Client: The target is a plasmid recombination protein from Lachnospiraceae, and the binder is a small 63-residue protein.
Target sequence: MAVKTISFPKGRGHLTHNNRDFICNNVVPERTAWNRIYIQEPLKDAYEKCFGQALRDYNSAQKRKDRKKDDYLKEIENSGNKEKTFYENIVQIGKKTDTPVADENGVMTEEAKAAIEVLDRYAKTFQERNPNLYLFNCVMHLDEATPHLHIDYIPVAHGYKNGMKTRNSLTKAFQQMGFAKAVSRKQNETV
Starting binder sequence: MDEDEVTIEVTEKELAALAVLFDGRTDKVDAERAERRIQDLLSRQNFKSEKAREFFFKFFSIR

Co-folded model of the target and the binder:
């Protein structure tokens, strides 16, 4: 009975690498056309979709000009280490030794096809499974040794009473999706 | 070395169950069967940390 791994390599969050605007050493250029792009949206456009109205509503309610927010994406970038502007999960099925994308003749392997089916369905259903994680960039790489996904998302939490009604918060986004172990990062750090 | 990669092992039957679990058009009965198989898979794993365990449950959308 064959056994495969499912692994989550460290995501670097380099959208230009993920989208092949820049080619790394491990890429087989002849196979880049095999890659599958599920969504490819600039981060700035994604922030407008997720938070633009909440920002405008917040600003229209501010009587003082110095309390208005100019650029929410920039605010998150400058927030210290509280939240990242987006998060990346990398998902790989198999290893180079048991699930290579292509054989020595450059033909896609059967092992890769099986892994690709799972990854493809995972990518296509990601947004409906995760209503509080806005998927703005997602690609399957088939031009490296082993099939894998890059999944780039923004956590979106709703229902705030003060300030912007919708905000970037990873902990709150998971809590609003019903995860029982979604605890504040502050609480985890104090324990 | 800090190893950030989180890994589990799956059989071919478990991989097929994942394909069913992640299919948005899967019959409810088949989806429940697939979810039970994946829950059994996760119960057998020796996770390195609570954070790793939480990651896999979130990845499989098991609350």
């Amino acid at each position: 009975m064959a056994v495969k791994t499912i692994s989550f390599p460290k995501g670097r969050g380099h959208l230009t690498h993920n989208n092949r605007d820049f080619i790394c050493n491990n890429v087989v250029p002849e196979r880049t056309a095999w890659n599958r792009i599920y969504i490819q949206e600039p981060l700035k456009d994604a922030y407008e979709k997720c938070f633009g109205q909440a920002l405008r509503d917040y600003n229209s309610a501010q009587k003082r000009k110095d309390r208005k927010k100019d650029d929410y994406l920039k605010e998150i970038e400058n927030s210290g280490n509280k939240e990242k502007t987006f998060y990346e999960n990398i998902v790989q099925i198999g290893k180079k030794t048991d699930t290579p994308v292509a054989d020595e003749n450059g033909v896609m392997t059967e092992e890769a096809k099986a892994a690709i089916e799972v990854l493809d369905r995972y990518a296509k259903t990601f947004q409906e499974r995760n209503p509080n994680l806005y998927l703005f960039n997602c690609v399957m790489h088939l031009d490296e040794a082993t099939p894998h996904l890059h999944i780039d998302y923004i956590p979106v939490a709703h229902g705030y009473k003060n300030g912007m009604k919708t905000r970037n918060s990873l902990t709150k986004a998971f809590q609003q999706m019903g995860f029982a172990k979604a605890v504040s990062r502050k609480q985890n750090e104090t324990v | 070395m800090d190893e950030d990669e989180v890994t589990i092992e799956v059989t071919e039957k478990e991989l097929a169950a994942l394909a069913v679990l992640f299919d948005g058009r899967t019959d409810k009965v088949d989806a429940e069967r697939a979810e039970r198989r994946i829950q059994d898979l996760l119960s057998r794993q020796n996770f390195k940390s609570e954070k790793a365990r939480e990651f896999f449950f979130k990845f499989f959308s098991i609350r």
Nothing here has been tested at the bench: the structures, and every effect on binding, are a model's predictions. The first design makes two mutations in the binder's N-terminal loop, E3G and E5D. How does it compare with the start?

Consultant: It comes out ahead in the prediction and becomes the working design. The contacts don't explain why. At the start, E3 has no steady contact with the target, while E5 hydrogen-bonds to the target's S7 and packs against S7 and P9. Afterwards G3 only grazes F8, P9 and K10, and D5, one carbon shorter, holds no steady contact. An interaction is lost on paper, yet the ranking improves, and the two mutations can't be separated.

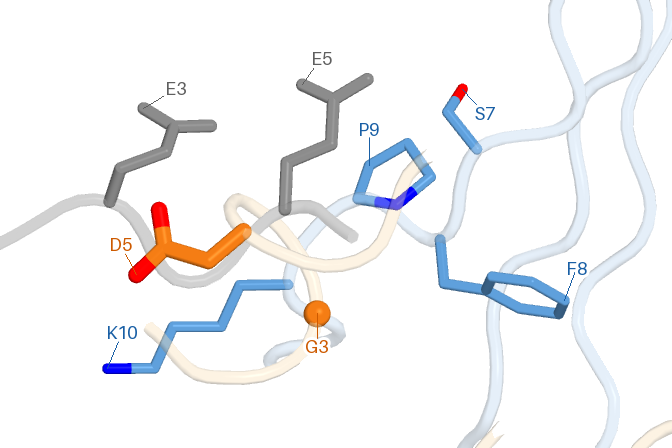
E3G and E5D, with the old side chains gray, the new ones orange and the target's S7, F8, P9 and K10 blue. Each close-up shows one of several predicted models, with close polar atoms joined by dashes; the text counts only contacts that most of the models share.

Client: Next is L15Y, on the binder's first helix. Is it helpful or harmful?

Consultant: It is predicted to be harmful, and by a large margin, so the working design keeps L15. That leucine packs against I93 on a target strand and V118 on a target helix, a greasy pairing. With Y15 the model can't settle on a reliable placement for the complex, so there are no new contacts to read. A likely reason is that tyrosine is bulkier and carries a polar hydroxyl, which suits a small hydrophobic site poorly.

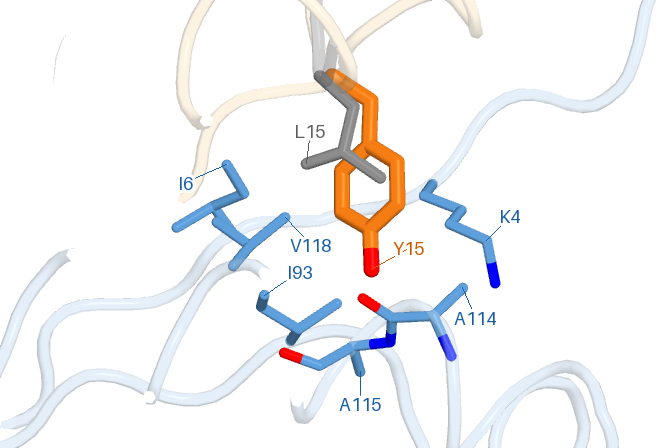
L15Y, with the target's K4, I6, I93, A114, A115 and V118 drawn.

Client: Back in the N-terminal loop, G3D puts an acidic side chain where the working design has glycine. What does the model say?

Consultant: The predicted effect is neutral: the design ranks about level with the working design, which stays as it is. G3 merely grazes the target's F8, P9 and K10, and D3 makes no steady contact at all. With so little at stake on either side, the position probably tolerates both residues.

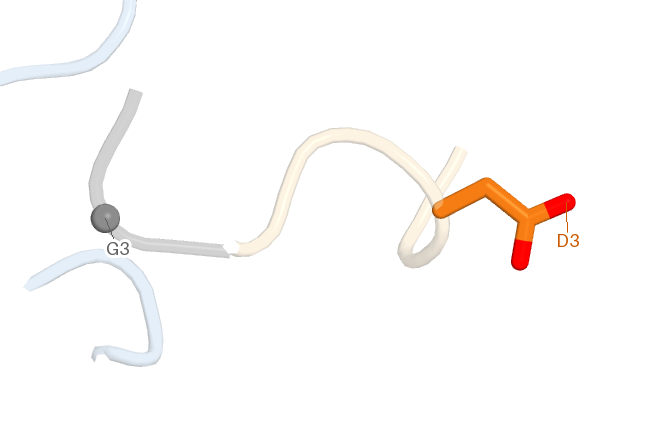
G3D, with the old binder laid onto the new pose and no target residue close enough to be drawn.

Client: The following design pairs D23N, in the loop after the first helix, with F59Y on the third helix. Does the pair bind better or worse?

Consultant: It is predicted to bind far worse, and neither mutation is kept. In the working design, D23 forms a salt bridge with the target's R121. F59 packs against F8, V91 and Y122, and its backbone hydrogen-bonds to Y122. The model finds no trustworthy pose for the double mutant. Asparagine has no charge to offer R121, which may contribute, but the pair doesn't show which mutation does the damage.

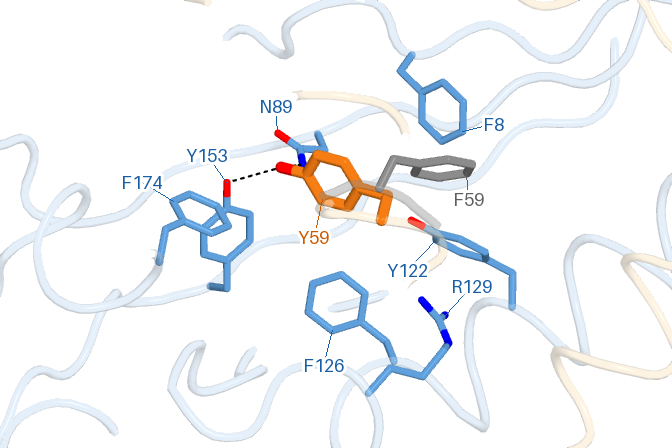
F59Y, with the target's F8, N89, Y122, F126, R129, Y153 and F174 drawn.

Client: Now two mutations on the third helix, K51E and K58R. What becomes of them?

Consultant: This design ranks better, and both mutations join the working design. K58 already lies against two target phenylalanines, F174 and F179. R58 keeps those contacts and adds V183. Arginine holds on to the positive charge while offering a broad, flat head group, which probably suits aromatic neighbors. Position 51 has no steady contact before or after, although nearby E54 now packs against the target's K181. The credit can't be divided between the two.

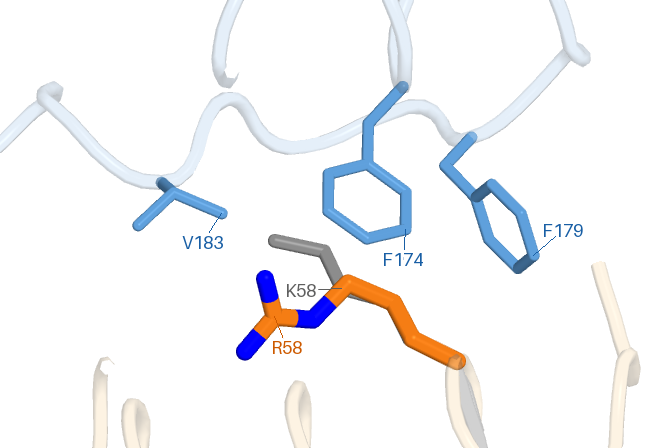
K58R, with the target's F174, F179 and V183 drawn.

Client: D23 comes up again, this time alone, as D23Q. How does that rank?

Consultant: Worse than the working design, so D23 stays. Q23 still packs against the target's R121 and hydrogen-bonds to it, but the salt bridge is gone. The likely lesson is that R121 wants a full negative charge, and a neutral polar group is only a partial substitute. E54 also loses its packing on K181 in this model.

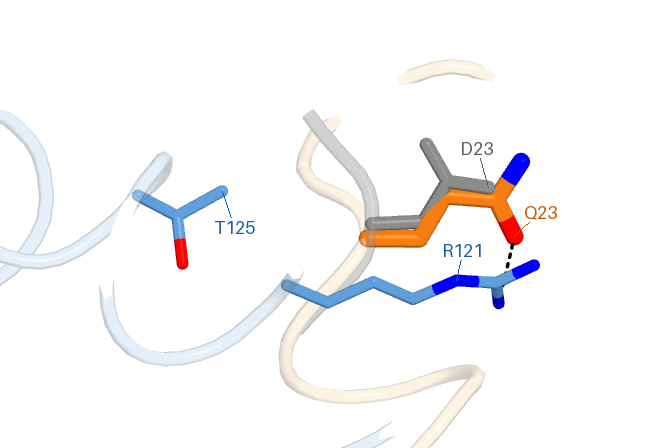
D23Q, with the target's R121 and T125 drawn.

Client: And F59R, which swaps a large aromatic on the third helix for a long, charged side chain?

Consultant: The predicted effect is positive, and large; R59 enters the working design. F59 packs against the target's F8, V91 and Y122. R59 gives up V91 and the packing on Y122 but keeps F8, gains N89, and retains the backbone hydrogen bond to Y122. Arginine's length and polarity probably let it lie along F8 and still reach polar N89. Next door, F60 now packs against I6 and F8, while V10 loses its contact with I6.

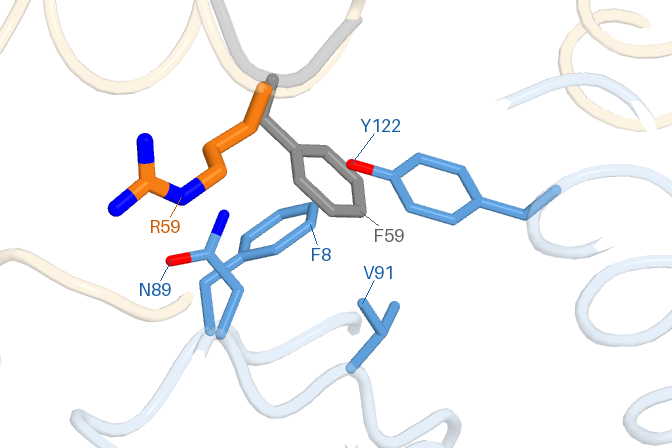
F59R, with the target's F8, N89, V91 and Y122 drawn.

Client: At the C-terminal end, one design combines S61Q and R63F. Helpful, harmless or harmful?

Consultant: Harmful, by a wide margin in the prediction, and the working design is unchanged. S61 hydrogen-bonds to the target's R129 and packs against it. The side chain of R63 hydrogen-bonds to the backbone of R129 and M177 and packs on F179. No confident arrangement emerges for the double mutant. Phenylalanine can't make the hydrogen bonds that R63 makes, a plausible part of the loss, though S61Q is never tried separately.

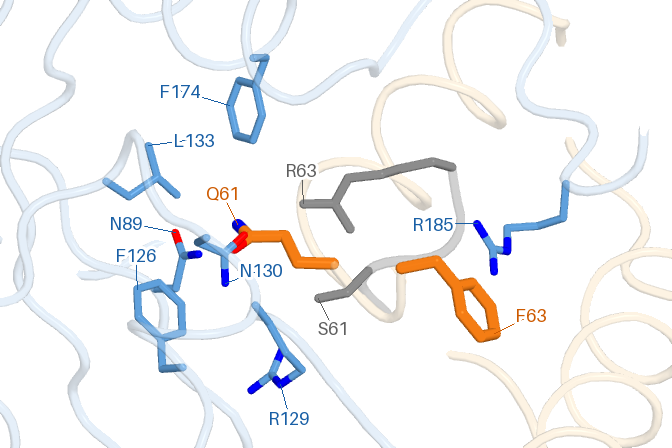
S61Q and R63F, laid onto the earlier design's pose, with the target's N89, F126, R129, N130, L133, F174 and R185 drawn.

Client: Q39E sits on the second helix. What happens there?

Consultant: It comes out behind in the prediction, so Q39 remains. Neither the glutamine nor the glutamate holds a steady contact with the target, and the contacts offer no explanation for the drop.

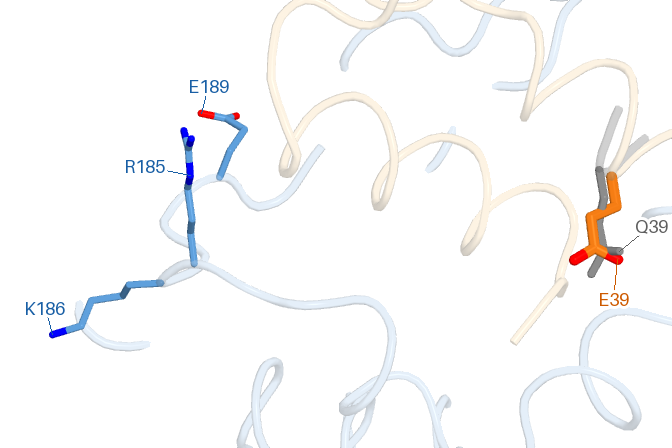
Q39E, with the target's R185, K186 and E189 drawn.

Client: Another pair touches both ends of the interface: L15V on the first helix and R58P on the third. Does it gain or lose?

Consultant: It loses heavily: the design is predicted to bind far worse, and the working design keeps L15 and R58. L15 packs on the target's I93 and V118, and R58 on F174 and F179. The model places neither replacement with confidence. Proline tends to disrupt helices and has no long, charged side chain, so it is a reasonable suspect. Valine is also smaller than leucine, and the pair leaves the blame unassigned.

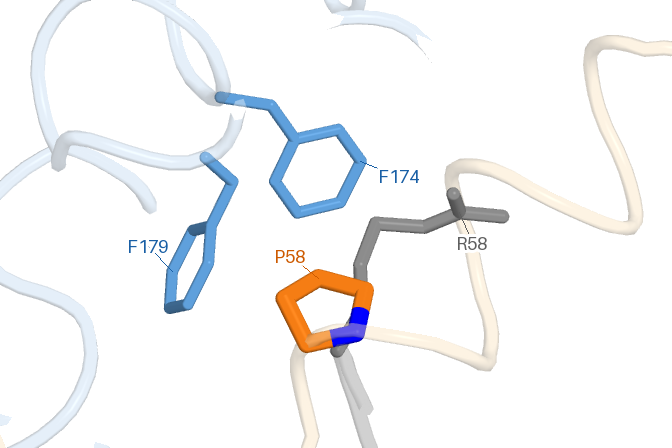
R58P, with the target's F174 and F179 drawn.

Client: Position 58 returns with R58L, together with E12M at the start of the first helix. Where does that land?

Consultant: Far behind the working design in the prediction, and neither mutation is kept. Yet the contacts look respectable. L58 still packs on the target's F174 and F179, and M12 adds K4 and a backbone hydrogen bond to the A2 packing that E12 already had. E54 even gains contacts with F179, A180 and K181. On the other side, R63 loses its hydrogen bond to the backbone of R129. Both mutations remove a charge, which may matter, but the contacts alone don't account for so large a drop.

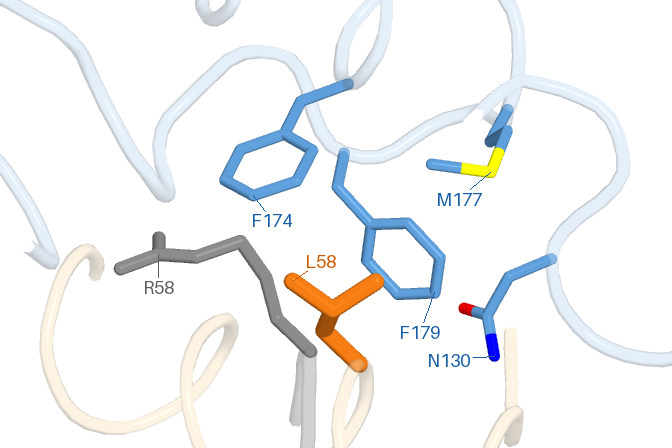
R58L, with the target's N130, F174, M177 and F179 drawn.

Client: What about K13R on the first helix with E54Y on the third?

Consultant: This one ranks far worse too, and the working design stands. K13 has no steady contact with the target, whereas E54 packs on K181. The double mutant yields no dependable pose. Replacing an acid beside a lysine with a neutral, bulky tyrosine could well be costly, but K13R has not been ruled out as a contributor.

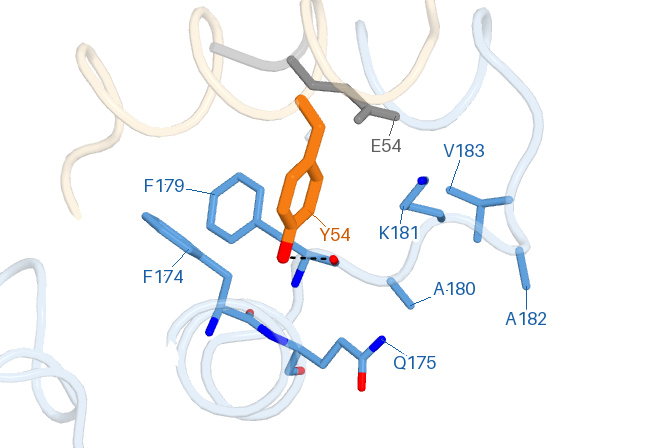
E54Y, with the target's F174, Q175, F179, A180, K181, A182 and V183 drawn.

Client: V10I changes the binder's first strand, and F57Y the third helix. How do they do together?

Consultant: Together they come out ahead in the prediction, and both are carried forward. V10 pairs with the target's K4 through backbone hydrogen bonding and packs on K4. I10 preserves that and also packs on T5 and I6. Isoleucine's extra carbon probably covers more hydrophobic surface. Position 57 barely meets F179 as either residue, so the contacts point toward V10I without proving it.

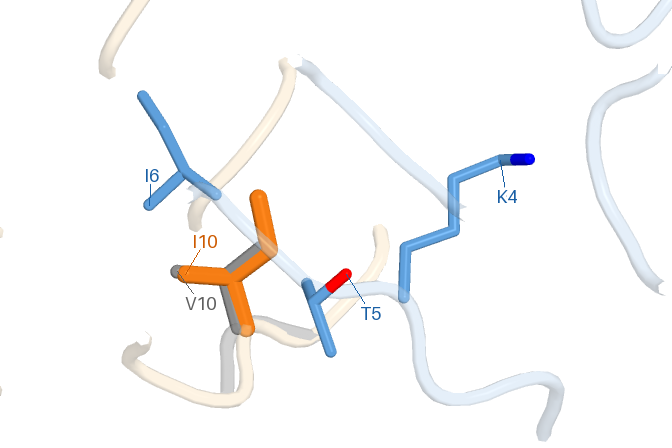
V10I, with the target's K4, T5 and I6 drawn.

Client: The next design reverses that strand mutation, I10V, and adds A19R on the first helix. Better or worse?

Consultant: Far worse, according to the prediction; I10 and A19 both stay. V10 keeps the backbone pairing and its packing on K4 and I6 but drops T5. At 19, the backbone hydrogen bond to the target's R121 disappears. R19 gains a salt bridge with E117 and packs on V118, but it also brings a positive charge close to R121. That repulsion may outweigh the new salt bridge, though I10V could share the blame.

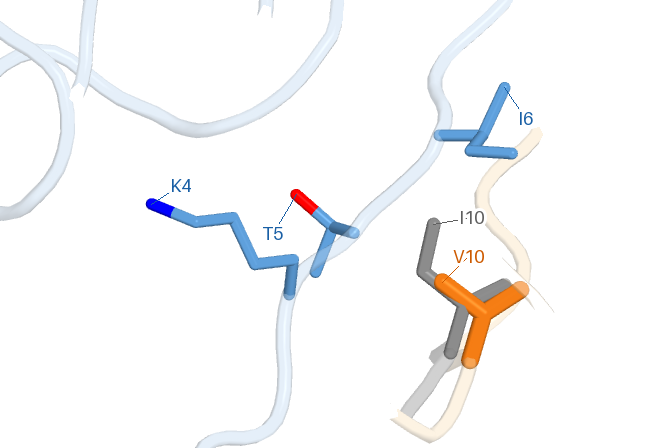
I10V, with the target's K4, T5 and I6 drawn.

Client: F22Y is a small change on the first helix. Does the added hydroxyl matter?

Consultant: It is predicted to be harmless, about level with the working design, which keeps F22. F22 packs on the target's V118, R121, Y122 and R129, and its backbone hydrogen-bonds to T125. Y22 retains the packing except on V118, a contact that L18 picks up, and loses the backbone bond. The shared aromatic ring probably does most of the work.

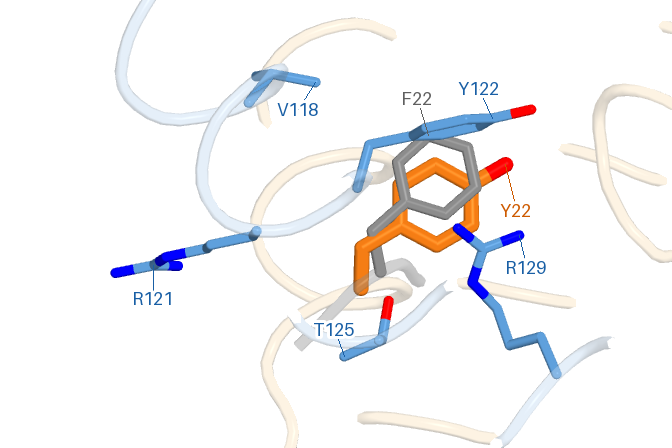
F22Y, with the target's V118, R121, Y122, T125 and R129 drawn.

Client: And I10V once more, now paired with A19N?

Consultant: The predicted effect is strongly negative, and the working design is retained. V10 again loses T5. N19 hydrogen-bonds to the target's E117 and packs on E117 and V118, but the backbone bond from position 19 to R121 is lost, as it was with A19R. Here there is no added charge to blame. A larger side chain than alanine may simply disturb this close spot, with I10V still a possible contributor.

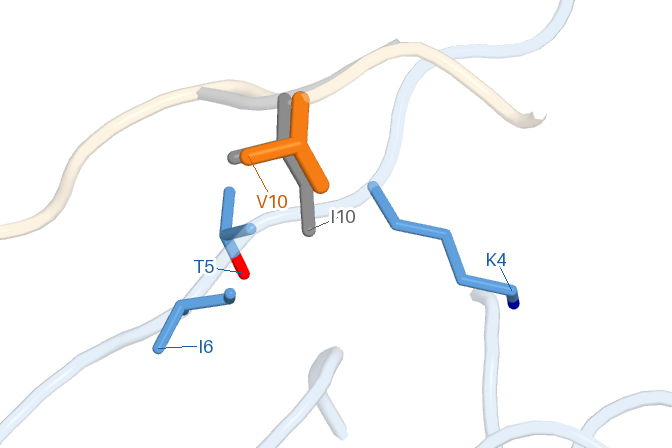
I10V, in the design that also carries A19N, with the target's K4, T5 and I6 drawn.

Client: Which design is best overall, and what is its sequence?

Consultant: The best is the working design formed when V10I and F57Y were added. It carries E3G, E5D, V10I, K51E, F57Y, K58R and F59R, and is predicted to bind far better than the start.
Final binder sequence: MDGDDVTIEITEKELAALAVLFDGRTDKVDAERAERRIQDLLSRQNFKSEEAREFFYRRFSIR

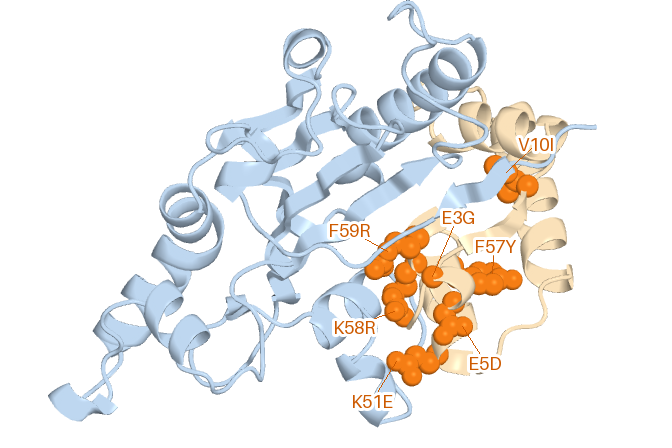
The whole final complex, with the target pale blue, the binder pale orange and the side chains that differ from the start shown as orange spheres.

Client: So what does this target want from a binder?

Consultant: The predictions favor a binder strand that pairs, backbone to backbone, with the target's K4, I6 and F8, with a branched hydrophobic residue at 10; isoleucine looks better than valine, though it was never tested alone. On the first helix, they favor leucine at 15, against I93 and V118, and an aromatic at 22. Position 19 seems to want something as small as alanine, though both larger residues came with I10V. Position 23 calls for an acid facing R121, since glutamine alone ranks worse.

On the third helix, arginine is the clearest choice at 59, beside F8 and N89. It also looks suitable at 58, against F174 and F179, where proline and leucine appear only in losing pairs. An acid at 54, near K181, and the polar S61 and R63, near R129, seem worth keeping, with the same caution about paired mutations. What to avoid is tyrosine at 15, loss of the negative charge at 23 and, probably, added positive charge near R121. Q39E is a reminder that a residue without steady contacts can still matter to the prediction.